# Fitting a nanobody to a rhodanese domain

The site on this rhodanese domain-containing protein from Thermodesulfovibrio posed a problem of mixed chemistry. Greasy methionines lay along a helix among charged and polar residues, with an aspartate in a nearby loop. A binder had to cover the nonpolar patches while finding partners for the polar groups it shielded from water.

Target sequence: MLDPDLGTIMVEEFKKITGKIPPNMIILDVRDSEKTQMGIIKGAKNIPVNELKDRLNELPKDKEIVVHCATGMRAEMAYNILKEAGYNVKFLDAIIQIKKGGKYTITEN

Starting nanobody sequence: QVQLVESGGGLVQAGGSLRLSCAASGFTEPIKHLYWYRQAPGKEREWVAAILPAKNIAEYADSVKGRFTISRDNAKNTVYLQMNSLKPEDTAVYYCYVFDGRDYWGQGTQVTVSA

Folding the sequences together gives this model.
Amino acid sequence: MLDPDLGTIMVEEFKKITGKIPPNMIILDVRDSEKTQMGIIKGAKNIPVNELKDRLNELPKDKEIVVHCATGMRAEMAYNILKEAGYNVKFLDAIIQIKKGGKYTITEN
Amino acid sequence: QVQLVESGGGLVQAGGSLRLSCAASGFTEPIKHLYWYRQAPGKEREWVAAILPAKNIAEYADSVKGRFTISRDNAKNTVYLQMNSLKPEDTAVYYCYVFDGRDYWGQGTQVTVSA
Repeated sequence: MLDPDLGTIMVEEFKKITGKIPPNMIILDVRDSEKTQMGIIKGAKNIPVNELKDRLNELPKDKEIVVHCATGMRAEMAYNILKEAGYNVKFLDAIIQIKKGGKYTITEN
Repeated sequence: QVQLVESGGGLVQAGGSLRLSCAASGFTEPIKHLYWYRQAPGKEREWVAAILPAKNIAEYADSVKGRFTISRDNAKNTVYLQMNSLKPEDTAVYYCYVFDGRDYWGQGTQVTVSA
């Protein structure tokens, strides 16, 4: 399991928080918006990574932001944007497939 | 010593092609993600392309989709950016980038596309 101090969230912890999102956390889906039509994790917010710098005001600084995408690559880009802007952030470094209703499968990278 | 070294930049006329290389060395674990960014004079650094080398999955910024291709050498820790149909707006210093607990940037390679 990866050390969460390295910017990543462990897959087991991601599964736990997506089952019931804690009130001090936000799940941020940075996939292109068209992909969320095929499914989004219940309660997650979608901001495509290419829009994120212009939409930071939609995100609270007093909550932990957990970022995911489909492969981990866009999530890592978003992590760096948010970290530089002073947010408390981690990202999922995994391949995730999300179905309608918000159920998903994960394969670690 | 961790190193990212870009090469392959140069001057090319619009419509032309260049192939950039990013040679990576000194990492203690296999690189999970490698990114190309670029920075034009007076502009912020912007993402261009990314690759997940272990699975050969690539992603691209909309501005370069269909023109640029990121790939890797199966036998080497080297990633390429093939740039086709170049436009003057592609003029920038191109950087490769890896995050591995820390940010690692190459020194950059200049690409200049003349009208």

All structures and outcomes here were computed, and none was tested experimentally. Residues are numbered sequentially along each chain, not by an antibody scheme.

In the starting model, the binder's His33, Tyr35, Ala50, Leu52, Ile57 and Glu59 surrounded the target's Met73, while CDR3 met the helix around Asn80. Each candidate made two replacements in the template, meaning the best design so far.

## 1. Positions 32 and 97

With lysine 32 to leucine and tyrosine 97 to tryptophan, the binder was predicted to grip the target far worse. In CDR1, Lys32 had formed a salt bridge with the target's Asp93, and in CDR3, Tyr97 had hydrogen-bonded to Asn80. Leucine lacks the charge and tryptophan the hydroxyl, so either loss could have mattered. The candidate had no reliable pose from which to read new contacts, and the template stayed.

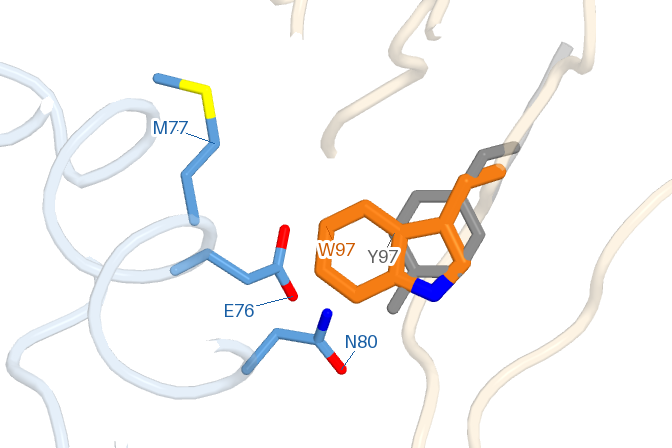
Tyrosine 97 to tryptophan, with the old side chain in gray, the new one in orange, and the target's Glu76, Met77 and Asn80 in blue. Here and below, any dashes link polar atoms that lie close in one sampled model; the text goes by what most predictions agree on, which may be fewer bonds.

## 2. Positions 50 and 55

Relative to the template, alanine 50 to glycine and lysine 55 to valine weakened the predicted interaction. These CDR2 residues had rested against the target's Met73 and Ile95, respectively. Glycine removes a methyl group and valine lacks lysine's reach, which may have loosened both contacts, though the modelled placement was too uncertain to tell. Neither was kept.

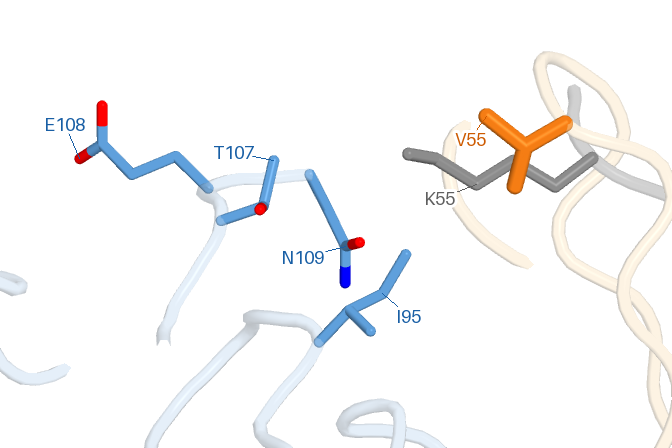
Lysine 55 to valine, with the target's Ile95, Thr107, Glu108 and Asn109.

## 3. Positions 35 and 55

Tyrosine 35 to phenylalanine and lysine 55 to phenylalanine rendered the binder far less potent in the prediction. Tyr35 in CDR1 had lain against the target's Met73, Glu76 and Met77, hydrogen-bonding to Glu76 and the Met73 backbone. Phenylalanine keeps the ring but cannot make those side-chain bonds. With no dependable pose, that loss could not be separated from the extra bulk at 55, and both were dropped.

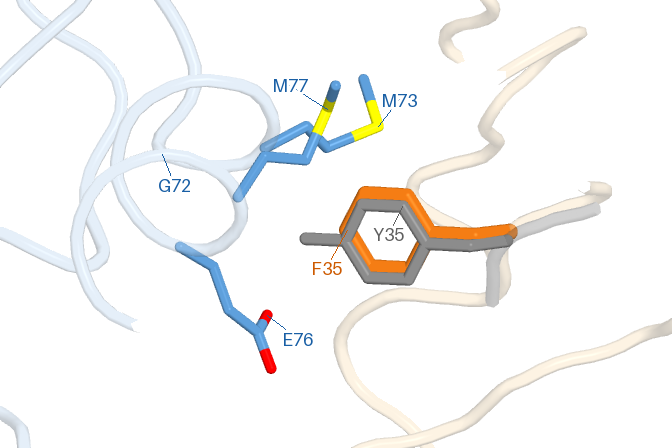
Tyrosine 35 to phenylalanine, with the target's Gly72, Met73, Glu76 and Met77.

## 4. Positions 33 and 99

The next candidate carried histidine 33 to valine and phenylalanine 99 to leucine, and the outcome was a steep decline in predicted binding. His33 in CDR1 had covered the target's Gly72 and Met73 while hydrogen-bonding to Glu76 and Asp93. Phe99 in CDR3 had leaned on Glu76 and Tyr79. Both rings were gone, and valine offered the carboxylates no donor, a plausible cause. No convincing complex emerged, and the template stood.

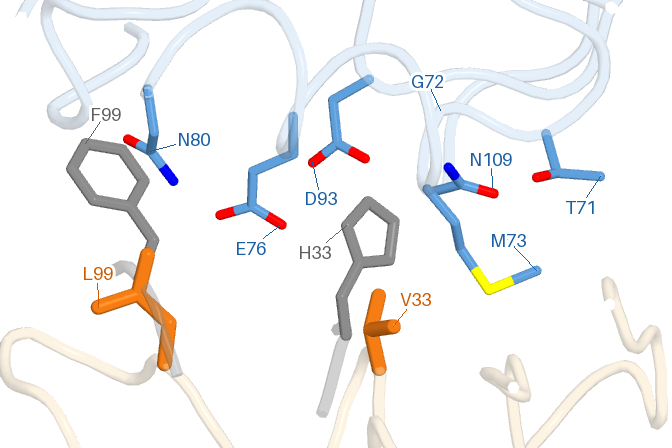
Histidine 33 to valine and phenylalanine 99 to leucine, with target residues including Met73, Glu76, Asn80 and Asp93.

## 5. Positions 32 and 99

With lysine 32 to arginine and phenylalanine 99 to valine, the binder likely ranked alongside the template in the computation. Arginine kept the salt bridge to the target's Asp93 and added one to Glu76, while valine merely grazed Glu76 and Asn80. A gain may have offset a loss, or neither mattered much. The pair was not adopted, but it showed that a ring at 99 was not indispensable.

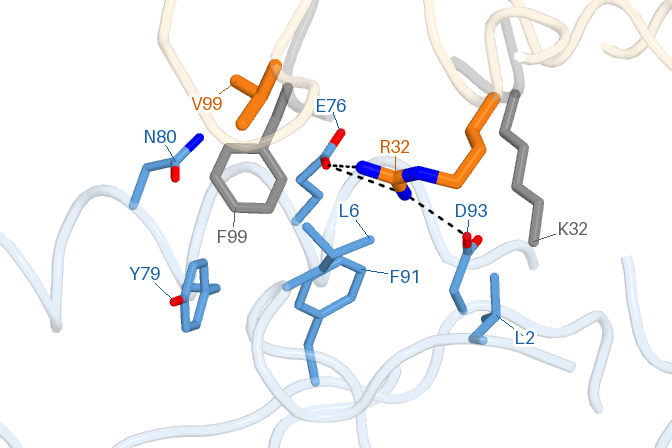
Lysine 32 to arginine and phenylalanine 99 to valine, with target residues including Glu76, Tyr79, Asn80 and Asp93.

## 6. Positions 33 and 97

With histidine 33 to glutamine and tyrosine 97 to valine, the modelled grip was far worse. Glutamine can donate hydrogen bonds but lacks the flat ring that had covered the target's Gly72 and Met73, and valine cannot replace the tyrosine's bond to Asn80. Either might explain the result, since the binder found no well-defined position. Both were discarded.

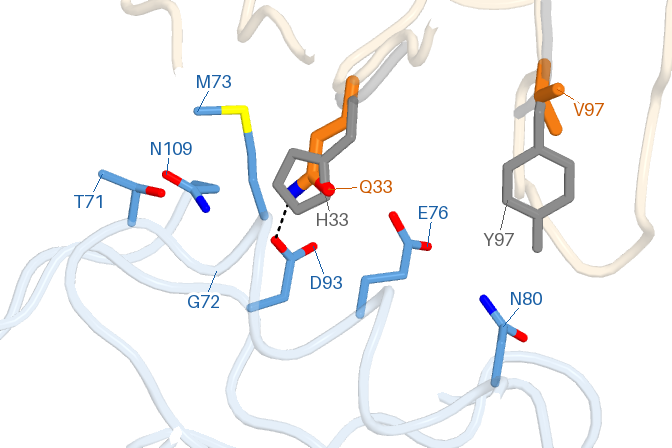
Histidine 33 to glutamine and tyrosine 97 to valine, with target residues including Gly72, Met73, Asn80 and Asp93.

## 7. Positions 55 and 99

Lysine 55 to leucine and phenylalanine 99 to tyrosine made the computed interaction weaker than the template's. Leucine might seem a natural neighbour for the target's Ile95, and tyrosine only added a hydroxyl to the ring beside Glu76 and Tyr79. The old contacts did not explain the decline, and the new pose was unreliable. The template remained, although every candidate lacking Lys55 had so far fared worse.

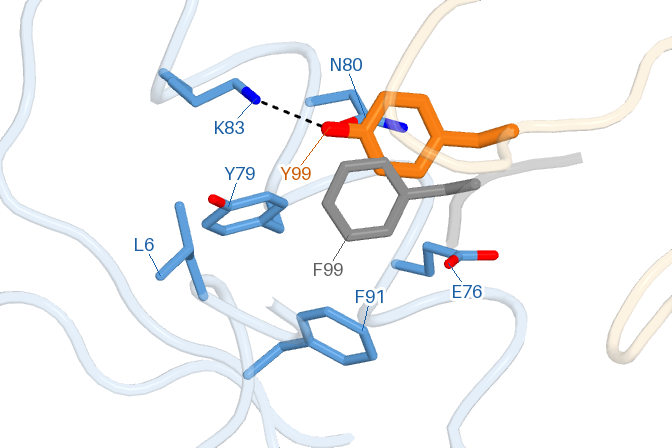
Phenylalanine 99 to tyrosine, with target residues including Glu76, Tyr79 and Asn80.

## 8. Positions 33 and 99

Histidine 33 to serine and phenylalanine 99 to tryptophan were predicted to leave the binder much less potent. Serine was probably too short to span the target's Glu76 and Asp93 as histidine had. Without a trustworthy pose, the larger ring at 99 could not be judged separately. Neither replacement went forward.

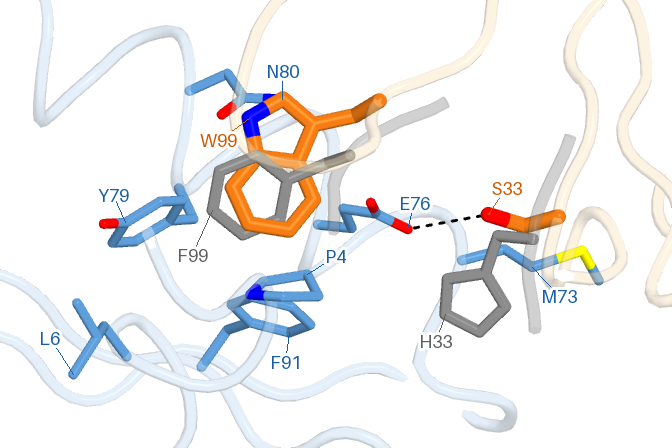
Phenylalanine 99 to tryptophan and histidine 33 to serine, with target residues including Leu6, Met73, Glu76 and Tyr79.

## 9. Positions 32 and 57

The binder next received lysine 32 to isoleucine and isoleucine 57 to arginine, and predicted binding declined sharply. The first removed the charge paired with the target's Asp93. The second put a charge in CDR2 where a hydrocarbon had touched Met73, not far from the like-charged Arg74. Both were plausible liabilities, but the arrangement of the complex was unresolved. The template was retained.

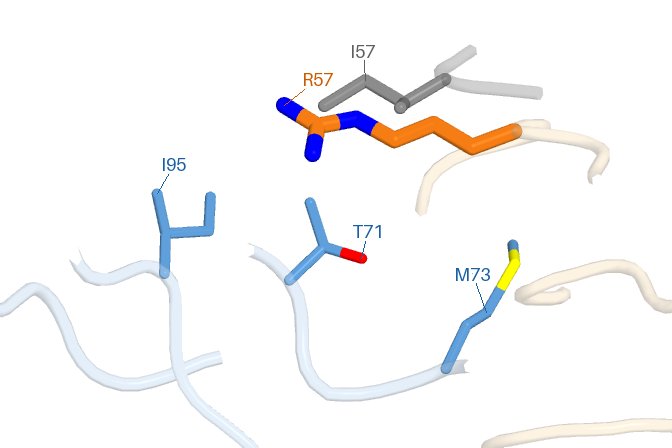
Isoleucine 57 to arginine, with the target's Thr71, Met73 and Ile95.

## 10. Positions 35 and 55

With tyrosine 35 to glutamine and lysine 55 to leucine, the predicted ranking fell far below the template, and no credible pose was found. Glutamine offered polarity without the ring that had lain on the target's Met73 and Met77. Taken with the phenylalanine candidate, this suggested that position 35 needed both ring and hydroxyl, although both candidates had also lost Lys55. The pair was set aside.

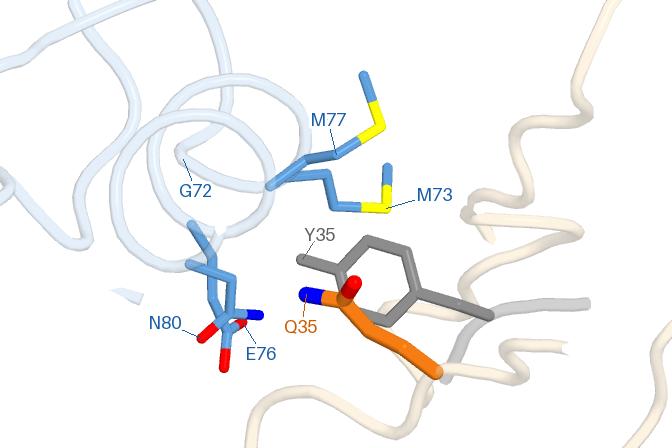
Tyrosine 35 to glutamine, with target residues including Met73, Glu76 and Met77.

## 11. Positions 33 and 103

With histidine 33 to tyrosine and aspartate 103 to histidine, the binder was predicted to grip far better. Tyr33 still covered the target's Gly72 and Met73 and hydrogen-bonded to Asp93. It gave up histidine's bond to Glu76 but packed against Glu76 and Asp93, and added bonds to Asn109 and the Thr71 backbone. A ring with a polar tip seemed to suit this spot, as valine, glutamine and serine had not.

In CDR3, Asp103 had only brushed the target's Asn80 and Lys83, whereas His103 settled against Asn80. The binder's Lys32 also drew closer against Asp93. The credit could not be divided between the replacements, and this candidate became the template.

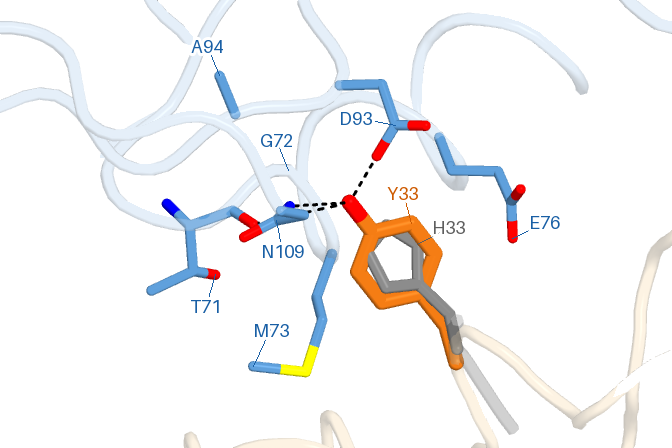
Histidine 33 to tyrosine, with target residues including Thr71, Met73, Glu76, Asp93 and Asn109.

## 12. Positions 57 and 97

Against the new template, isoleucine 57 to glutamate and tyrosine 97 to arginine made the predicted interaction far weaker. Position 57 had only light contact with the target's Thr71 and Met73 before and after. Tyr97 had by now only skimmed Asn80, and Arg97 formed a salt bridge with Glu76, while the binder's Phe99 shifted from Tyr79 to Phe91. The contacts did not clearly account for so large a drop, though shielding new charges from water may have been costly. Neither was kept.

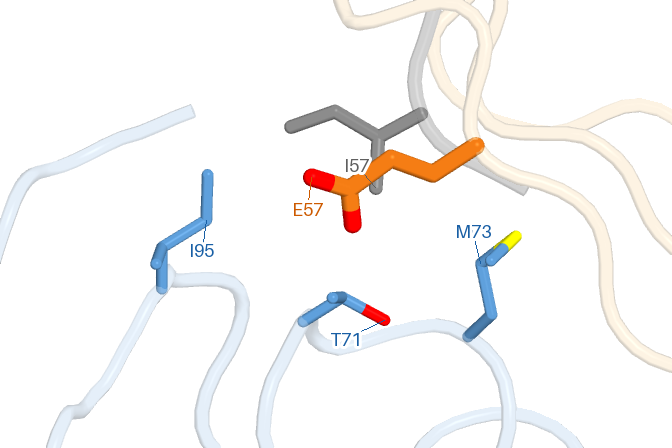
Isoleucine 57 to glutamate, with the target's Thr71, Met73 and Ile95.

## 13. Positions 52 and 99

Leucine 52 to tyrosine and phenylalanine 99 to tryptophan rendered the binder more potent in the model. In CDR2, Tyr52 kept leucine's contact with the target's Met73 and reached Asn109. Trp99 preserved the packing against Glu76, Tyr79 and Asn80 and added a hydrogen bond to Asn80, something phenylalanine's ring cannot offer. Its earlier poor showing may therefore have reflected the accompanying Ser33.

Elsewhere, the binder's Tyr37 met Met77 and its Trp47 engaged Asn50, while Lys32 lost its packing on Asp93 and Tyr33 its bond to Thr71. Both replacements entered the template.

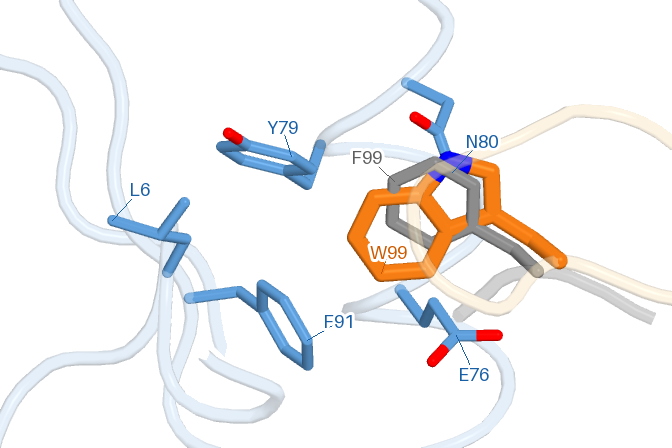
Phenylalanine 99 to tryptophan, with the target's Leu6, Glu76, Tyr79, Asn80 and Phe91.

## 14. Positions 55 and 99

This candidate combined lysine 55 to leucine with tryptophan 99 to phenylalanine, and the computed outcome for binding was a decline. Leucine only skirted the target's Ile95, against which lysine had packed. Phenylalanine touched the same residues as tryptophan but lost the bond to Asn80, although the binder's Tyr97 regained one. Either replacement could have been responsible, and the template kept Lys55 and Trp99.

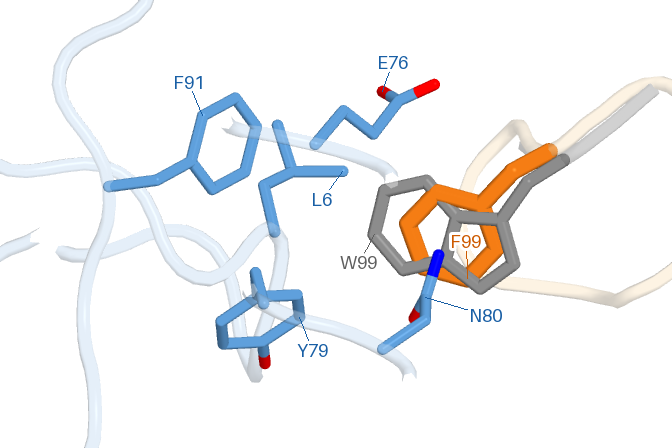
Tryptophan 99 to phenylalanine, with the target's Leu6, Glu76, Tyr79, Asn80 and Phe91.

## 15. Positions 29 and 56

With glutamate 29 to arginine and asparagine 56 to glycine, the binder was expected to rank about level with the template. Glu29 in CDR1 had made no lasting contact, whereas arginine reached the target's Leu2. Position 56 in CDR2 stayed clear of the target either way. Such peripheral changes apparently had little net effect, and they were not carried forward.

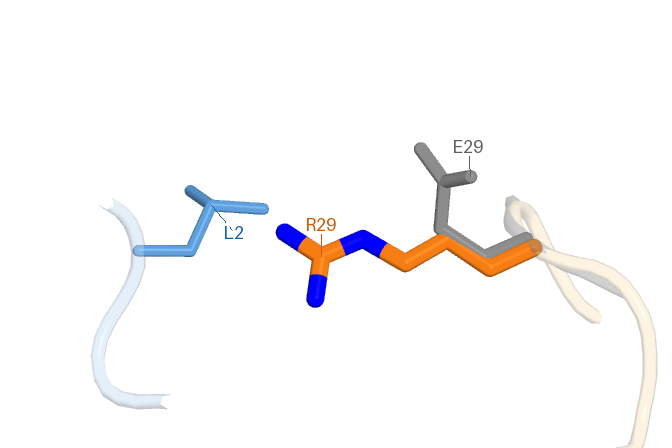
Glutamate 29 to arginine, with the target's Leu2.

## 16. Positions 29 and 52

With glutamate 29 to arginine and tyrosine 52 to leucine, the predicted grip was better than the template's. Arg29 gained a contact with the target's Pro4. The restored Leu52 traded Met73 for Ile95, a natural hydrocarbon partner, and still touched Asn109. The binder's Lys32 recovered its packing on Asp93, Tyr33 bonded to Thr71 again and Tyr35 packed against Glu76, while the Tyr37 contact with Met77 and the Trp47 contacts with Asn50 disappeared. The smaller residue may have let CDR1 reseat, though its effect was not isolated. Both replacements were kept.

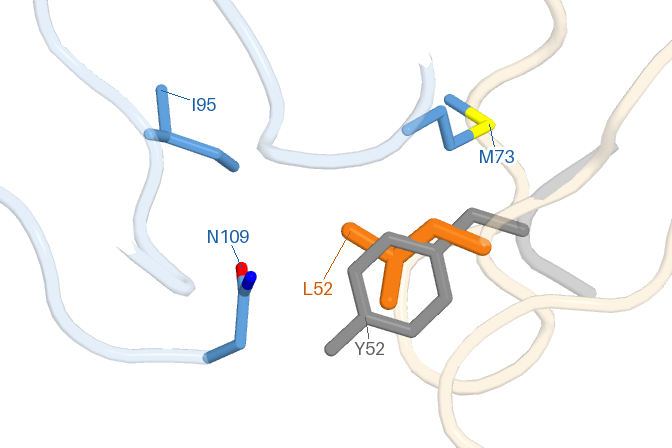
Tyrosine 52 to leucine, with the target's Met73, Ile95 and Asn109.

## The resulting design

Candidate 16 was the best overall, with a confidently modelled interface and far better predicted binding than the start. It differed from the starting nanobody at Arg29, Tyr33, Trp99 and His103. In this model, Trp99 hydrogen-bonded to the backbone of the target's Leu6, and Lys55 to that of Glu108.

Final sequence: QVQLVESGGGLVQAGGSLRLSCAASGFTRPIKYLYWYRQAPGKEREWVAAILPAKNIAEYADSVKGRFTISRDNAKNTVYLQMNSLKPEDTAVYYCYVWDGRHYWGQGTQVTVSA

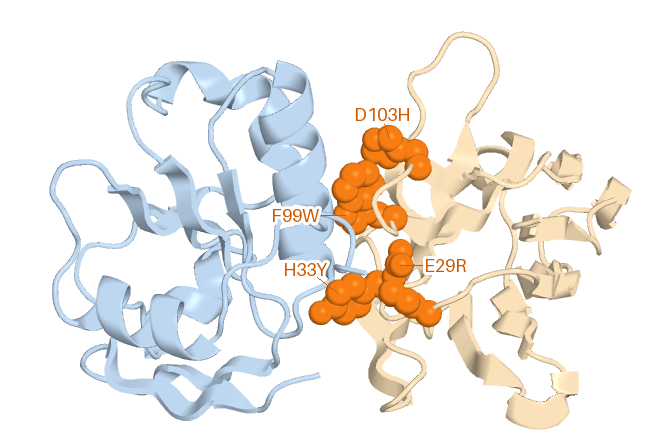
The whole final complex, with the target in pale blue, the binder in pale orange, and side chains that differ from the start as orange spheres.

## What this target wants from a binder

Since replacements came in pairs, the preferences at individual positions remained inferences. The predictions favored rings that both pack and hydrogen-bond: tyrosines at binder positions 33 and 35 over the target's Met73 and its acidic neighbours, tyrosine at 97 toward Asn80, and tryptophan at 99 between Leu6 and the helix. They also favored a positive residue at 32 facing Asp93, and lysine at 55, whose long chain could lie along Ile95.

Around this core, the favored design had Ala50 on Met73, Leu52 on Ile95, His103 on Asn80 and Arg29 at the rim. The untested Trp47 covered Met77, and Glu59, also untested, paired with Arg74.

The predictions disfavored candidates with non-aromatic residues at 33, hydrophobic replacements at 32 or 55, a charge at 57, or anything tried in place of Tyr35 or Tyr97. An added salt bridge was no guarantee of improvement. What they favored most consistently was covering the nonpolar surface while giving the adjacent polar groups a partner.